Refining a nanobody against a Dabb family protein

The target is a Dabb family protein from Candidatus Egerieicola, and the sequence used here may represent one domain of it. The site combines beta strands, an adjoining helical stretch and the acidic C-terminal tail.

Target sequence: MVQHFLLWRFTDEIRAGDTAPYLEQIADSVATLSQIPQVLSAGIRPLLPGGEWDFLFCVTVQDITQIPVYQNHPLHQAHQKRCQDWLVKRTAFDVQVLDNE

Starting nanobody sequence: QVQLVESGGGLVQAGGSLRLSCAASGRTSSIKIVGWFRQAPGKEREIVGAIRLSWRMLYYADSVRGRVTISRDYAQNTVYLQMNSLKPEDTAVYYCAADRRDRLVILRPPSGYDYWGQGTQVTVSS

Predicted starting complex, target first:
């Protein structure tokens, strides 16, 4: 199995205020991704304040070839549209999940 | 010790909906993953879905995908399974289970769970 991780940063306007309502709405939106057949699981984790990044996203898929398939799904496109205006940058990395993890 | 109690089962007509509850008591802070399982007569216990509580990370089995959602009420230490568009083949005893380990992979067999409820019967008539 593969986990596709993203670090995300909010706009400066959002970061200057209370981020909790945005994190809750993003978590609600990410919950809809688990209805996509290729998504074995999906979730977010808020980061501690003070760094460059605001939250971590994870999606679990069977293998790396499933990532573009899941990303082209209408539910992913809807999620992306709901959240895109809140976010200014991202970085991604992929992790192989070992059998004993 | 953790105790889990399922409720909300019953008899419903095909196409109907039910919400199952899994109430946790005891050392509930030790619970990291909650799974919903079901067992039909003569069949093996199968996963329905799971939630990793710290990430609100959700898994749904293919047989129920699009028809179920899992949610949590922090105030009541309760995890819900909302089931819609119910079919006769959804007839089973439904169990909740808890894992104390915060695992990377939440799709796991029954042997991966530490605590189990007694189950609640769901019967879907045609």
């Amino acid at each position: 199995m593969v986990q596709h991780f993203l670090l995300w940063r909010f706009t400066d306007e959002i970061r200057a205020g209370d981020t909790a309502p945005y994190l809750e709405q993003i978590a609600d939106s990410v919950a809809t991704l688990s209805q996509i057949p290729q998504v074995l699981s999906a979730g977010i984790r808020p980061l501690l304040p003070g760094g460059e990044w605001d939250f971590l996203f994870c999606v679990t898929v069977q293998d790396i070839t499933q990532i573009p398939v899941y990303q082209n799904h209408p539910l992913h496109q809807a999620h992306q549209k709901r959240c895109q205006d809140w976010l200014v940058k991202r970085t991604a990395f992929d992790v192989q999940v070992l059998d004993n993890e | 010790q953790v105790q889990l109690v399922e409720s909300g089962g019953g008899l419903v007509q095909a196409g109907g909906s039910l919400r199952l509850s899994c109430a946790a008591s005891g050392r509930t802070s030790s619970i990291k993953i909650v799974g919903w399982f079901r067992q039909a007569p003569g069949k093996e216990r199968e996963i329905v879905g799971a939630i990793r509580l710290s990430w609100r990370m959700l898994y749904y089995a293919d047989s129920v995908r699009g028809r179920v959602t899992i949610s949590r009420d922090y105030a009541q230490n309760t995890v819900y399974l909302q089931m819609n568009s119910l079919k006769p083949e959804d007839t089973a005893v439904y169990y909740c289970a808890a894992d104390r380990r915060d695992r990377l992979v939440i799709l796991r067999p029954p042997s991966g769970y530490d605590y189990w409820g007694q189950g609640t019967q769901v019967t879907v008539s045609s």

Numbering is sequential along each chain and follows no antibody scheme. All structures and effects of substitutions are computational predictions, not measurements.

In the starting model, the binder's CDR2 loop lies along a target strand, with Trp55 and Leu58 forming backbone hydrogen bonds to the target's Ile44 and Ala42. Framework residues meet the target around Gln35, while CDR3 reaches both ends of the target chain. Each candidate is compared with the incumbent, the best design up to that point.

The first candidate carries S54A in CDR2, where Ser54 hydrogen bonds through its backbone to the target's Arg45. Against the starting design, the predicted advantage goes to the variant, which becomes the incumbent. Ala54 keeps the same bond, so the hydroxyl appears dispensable, although the contacts do not explain the gain.

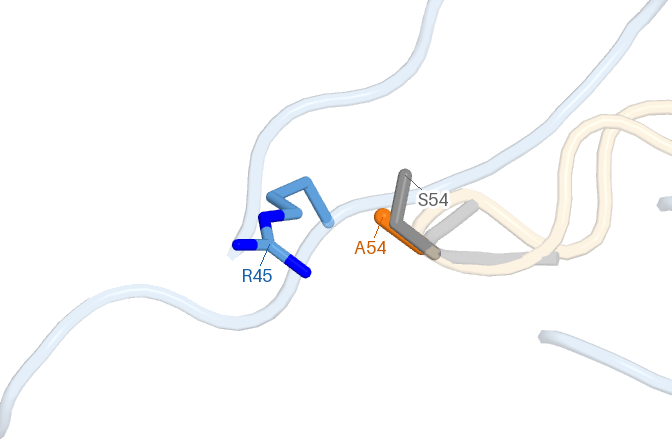
S54A beside the target's Arg45, with the old side chain in gray, the new one in orange and the target in blue. Here and below, any dashes link polar atoms that lie close in one sampled model; the text follows the consensus of the predictions, so the two can differ.

Next, L58S replaces a leucine that rests against the target's Ala31 and bonds through its backbone to Ser34 and Ala42. Its effect is to reduce predicted binding sharply, and it is discarded. The nanobody can no longer be placed reliably, which suggests that those backbone bonds need the support of a nonpolar side chain.

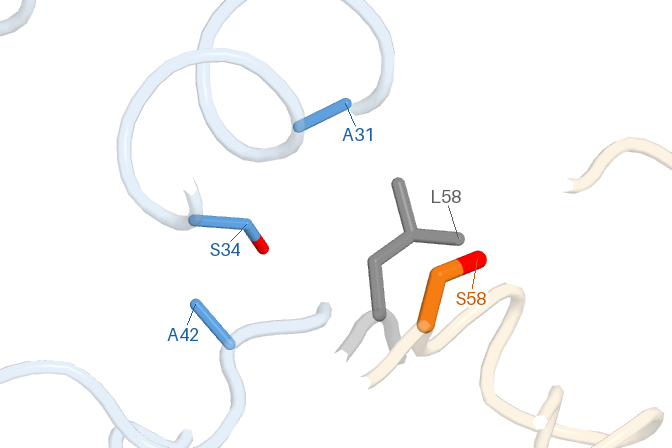
L58S with the target's Ala31, Ser34 and Ala42.

L58I exchanges the same leucine, beside the target's Ala31, for its beta-branched isomer. The expectation is that binding stays about the same, so Leu58 remains. Ile58 preserves both backbone bonds and leans on the target's Ser34 instead of Ala31. Nonpolar bulk seems to matter more here than exact shape.

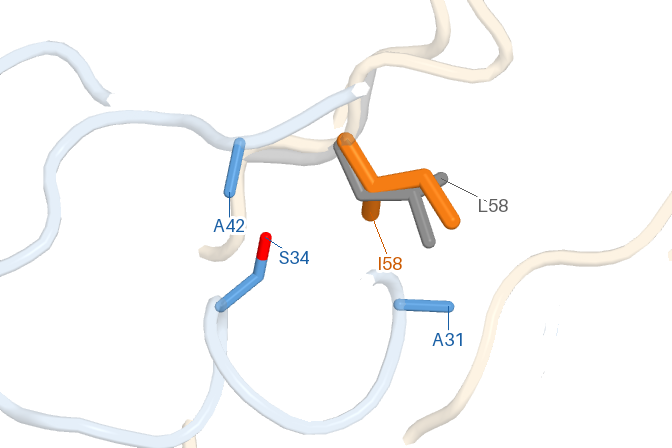
L58I with the target's Ala31, Ser34 and Ala42.

In CDR3, L107N alters a leucine that has no lasting contact with the target. This variant is predicted to be a stronger binder than the incumbent, and S54A+L107N goes forward. Asn107 only grazes the target's Met1, which hardly accounts for the improvement. A polar residue may simply suit this part of the loop better.

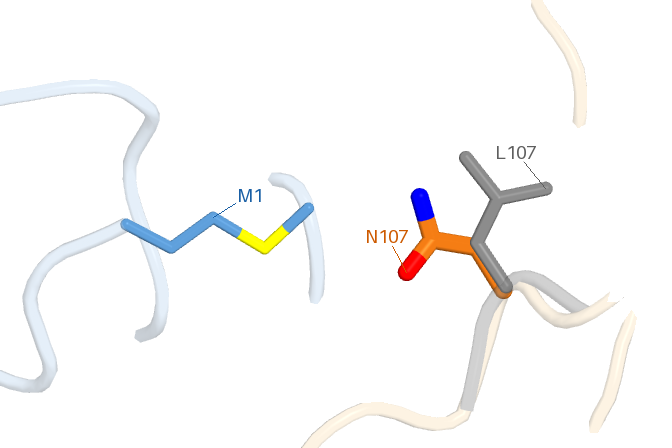
L107N near the target's Met1.

R56F removes a CDR2 arginine that forms salt bridges with the target's Glu24 and Asp28 and lies against Ala27. The candidate shows a large loss in computed affinity and is set aside. No dependable bound arrangement emerges, plausibly because a neutral ring offers nothing to the two carboxylates.

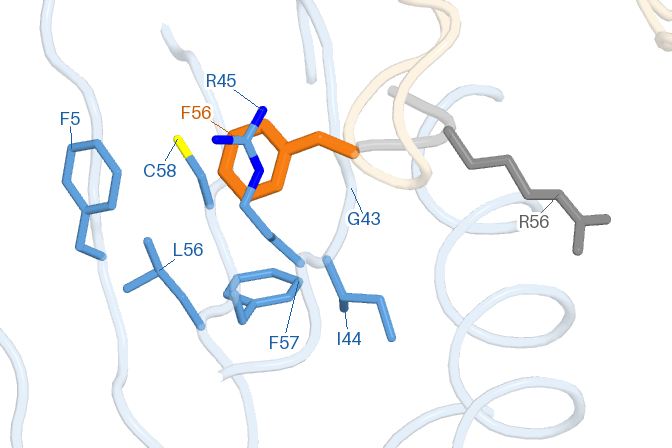
R56F with target residues including Phe5, Ile44, Arg45 and Leu56.

R103S shortens a CDR3 arginine that only brushes the target's Asn100 and Glu101. Here the predicted advantage lies with the incumbent, by a wide margin. Ser103 makes no persistent contact, and although the binder's Leu104 now packs against the target's Gln3, both Leu104 and Val105 lose backbone bonds to the target's Glu101. The binder's Arg108 also loses its bond to the target's Asp99 backbone. Arg103 may therefore help hold the whole loop against the acidic tail.

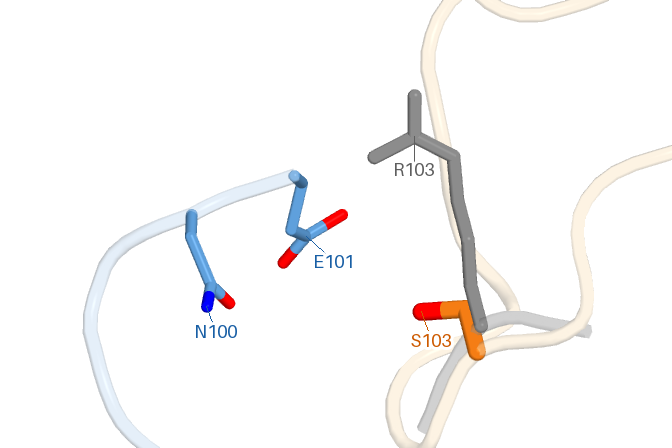
R103S with the target's Asn100 and Glu101.

Y59R puts a long, charged side chain in place of a CDR2 tyrosine that rests on the target's Leu40. The substitution greatly reduces modelled binding and is not kept. The placement of the nanobody becomes uncertain, perhaps because a flexible cation is a poor replacement for a ring beside a leucine.

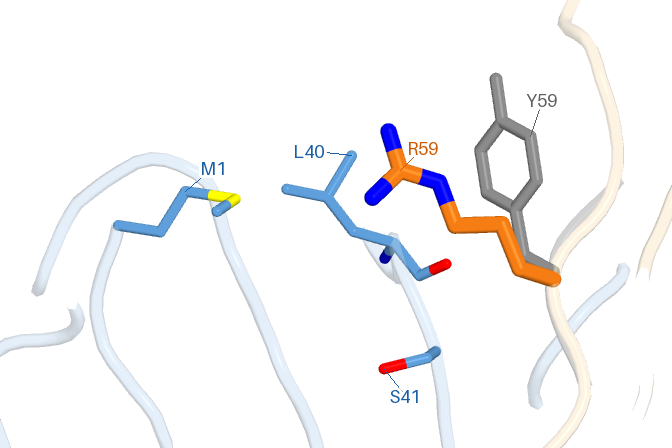
Y59R with the target's Met1, Leu40 and Ser41.

Y59H replaces that tyrosine, still against the target's Leu40, with a smaller ring. The prediction is that it strengthens binding, and the incumbent becomes S54A+Y59H+L107N. His59 forms a hydrogen bond to the backbone of Leu40. The compact imidazole probably brings a ring nitrogen to a suitable distance, exchanging simple packing for a directional bond.

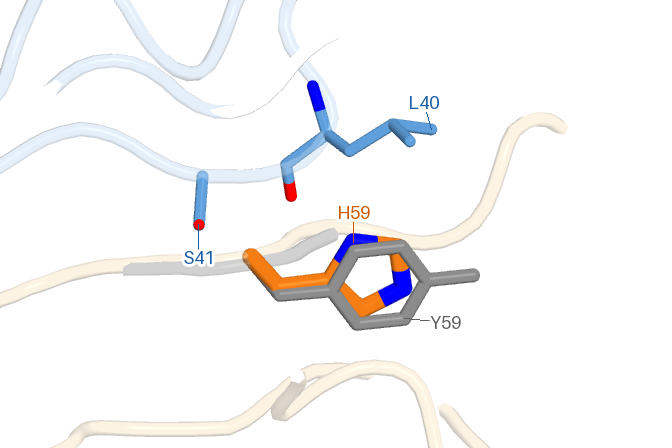
Y59H with the target's Leu40 and Ser41.

R52G strips the side chain from a CDR2 arginine with no sustained target contact. The variant is modelled as a weaker binder, so Arg52 stays. Gly52 likewise has no target partner, but contacts shift elsewhere. The binder's Ala54 and Leu104 lose their backbone bonds to the target's Arg45 and Gln3, respectively, and its Arg103 no longer packs against Glu101, while Leu104 gains contact with the target's Phe5. Glycine may loosen CDR2 and, through it, CDR3.

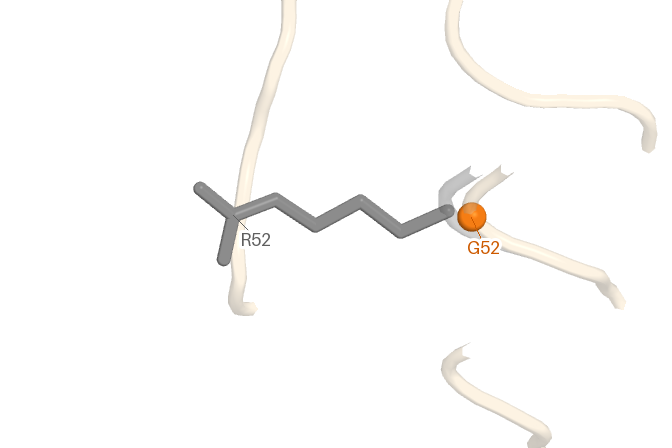
R52G, with no target residue close enough to be drawn.

R56Y offers a hydroxyl-bearing ring in place of the arginine paired with the target's Glu24 and Asp28. The result is a loss in predicted affinity, and the incumbent stands. Tyr56 makes only glancing contact with the target's Ala42 and Gly43. Its hydroxyl apparently cannot make up for the salt bridges.

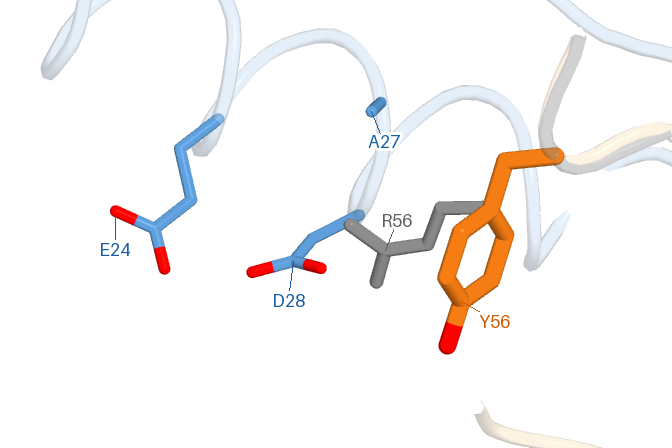
R56Y with the target's Glu24, Ala27 and Asp28.

R56S replaces the same salt-bridging arginine with a small polar residue. In predicted binding, the advantage goes to the incumbent. Ser56 merely skims the target's Ala42, Gly43 and Ile44. Since small and large neutral residues all fall short, the missing charge is the likely common cause, though it does not explain why phenylalanine fares worst.

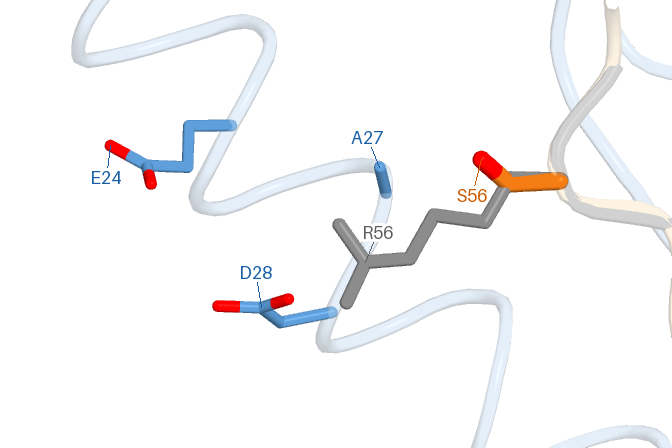
R56S with the target's Glu24, Ala27 and Asp28.

V105P changes a CDR3 valine that nestles against the target's Met1 and Val97 and shares a backbone hydrogen bond with Glu101. Its effect is a steep fall in computed binding, and it is rejected. Of those partners, Pro105 keeps only Met1. The binder's Arg103 loses its hold on the tail, and Leu104 trades its bond to the target's Gln3 for packing. Proline, which restricts the backbone and lacks an amide hydrogen, probably disrupts the pairing of loop and tail.

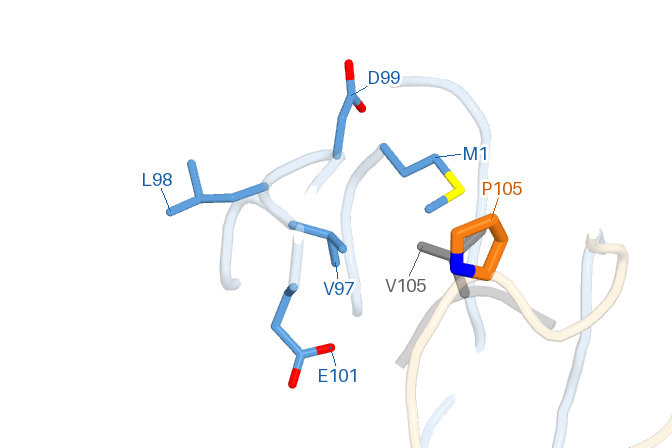
V105P with target residues including Met1, Val97 and Glu101.

L58A trims the leucine beside the target's Ala31 to a methyl group. The substitution is expected to weaken binding greatly, so leucine is retained. Ala58 loses both backbone bonds and has only faint contact with the target's Ser34 and Leu40 through Ala42. The binder's Arg56 and Tyr60 lose packing against the target's Asp28 and Gln35, its Ala54 touches Arg45 without the hydrogen bond, and its Arg65 finds the target's Val39 backbone. Together with the serine and isoleucine results, this suggests that bulk at position 58 seats the entire loop.

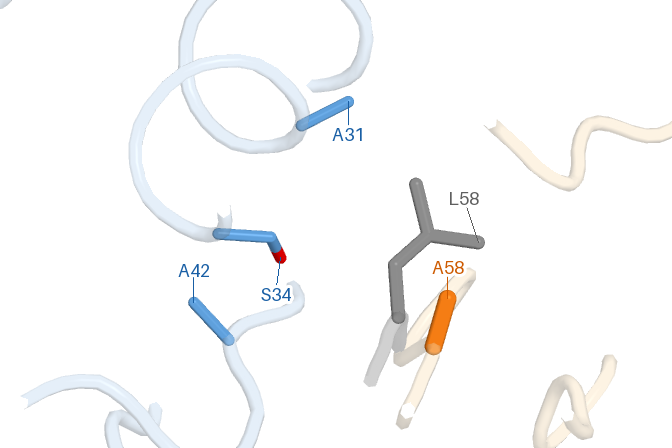
L58A with the target's Ala31, Ser34 and Ala42.

H59W enlarges the ring that bonds to the backbone of the target's Leu40. This variant is predicted to be a much weaker binder, and His59 stays. There is no trustworthy docked structure to inspect. As arginine also fares poorly, the position may accommodate a single ring but not a longer or broader side chain.

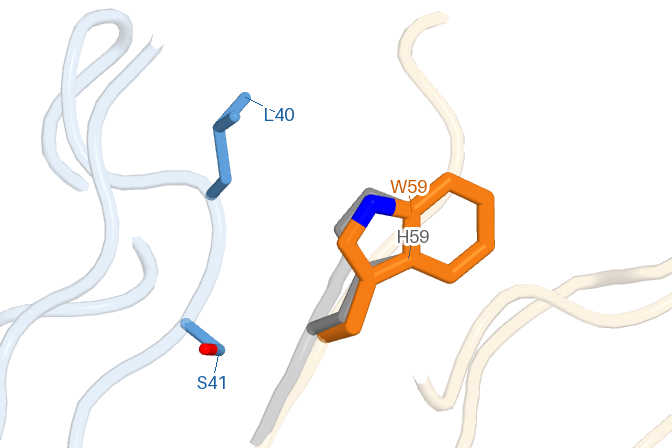
H59W with the target's Leu40 and Ser41.

R103G removes an arginine that, in the present incumbent, bonds to the backbone of the target's Asn100 and lies along Glu101. The candidate suffers a large loss in modelled affinity and is dropped. Gly103 scarcely reaches Glu101. As with serine, the binder's Leu104 gains packing against the target's Gln3 while Arg108 loses its bond to the target's Asp99, supporting the idea that Arg103 organizes contacts beyond its own.

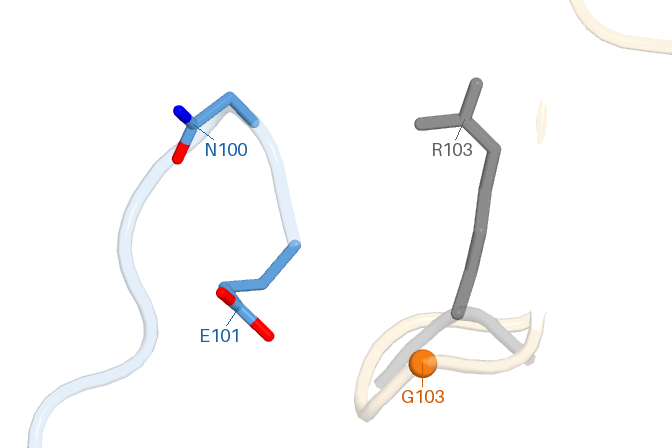
R103G with the target's Asn100 and Glu101.

V105Y puts a large aromatic residue in place of the valine that meets the target's Met1, Val97 and Glu101. The predicted advantage rests with the incumbent. Tyr105 still touches Met1 but loses Val97 and the backbone bond to Glu101. Proline loses the same contacts, so the position seems to need both modest size and an ordinary backbone.

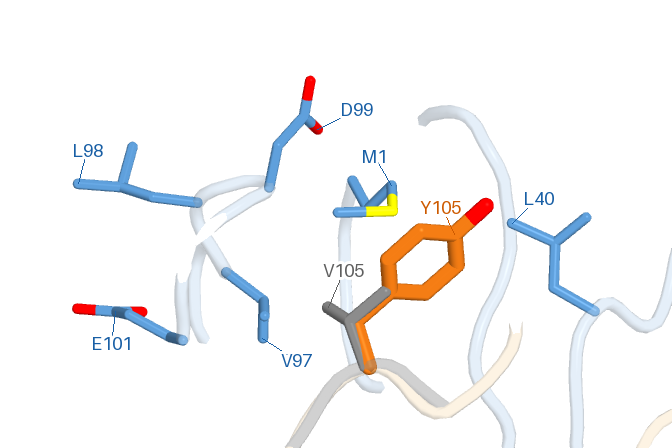
V105Y with target residues including Met1, Leu40, Val97 and Glu101.

The best design overall is S54A+Y59H+L107N. Its predicted binding is far better than that of the starting nanobody, and its interface is modelled with confidence.

Final nanobody sequence: QVQLVESGGGLVQAGGSLRLSCAASGRTSSIKIVGWFRQAPGKEREIVGAIRLAWRMLHYADSVRGRVTISRDYAQNTVYLQMNSLKPEDTAVYYCAADRRDRLVINRPPSGYDYWGQGTQVTVSS

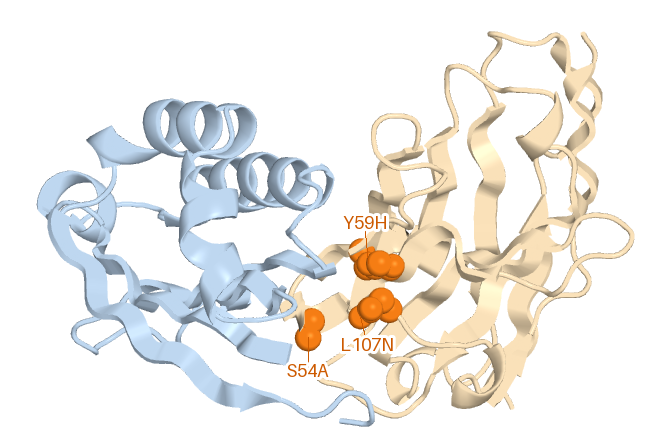
The final complex, with the target in pale blue, the binder in pale orange and the side chains of Ala54, His59 and Asn107 as orange spheres.

The predictions favor a binder whose CDR2 pairs with the target strand from Leu40 to Arg45. Binder position 56 calls for arginine facing the target's Glu24 and Asp28, position 58 for a bulky aliphatic residue such as leucine or isoleucine, and position 59 for a compact ring, preferably histidine bonded to the target's Leu40 backbone. The binder's Trp55 and Met57 pack against the sheet and its framework meets the target's Gln35, although no substitution tests these contacts.

In CDR3, the predictions favor Arg103 beside the acidic tail and a small nonpolar Val105 against the target's Met1 and Val97. They also prefer Ala54, Asn107 and Arg52 in the binder, whose side chains make little or no target contact. The changes to avoid are neutral residues at 56 or 103, small ones at 58, arginine or tryptophan at 59, proline or tyrosine at 105, and glycine at 52.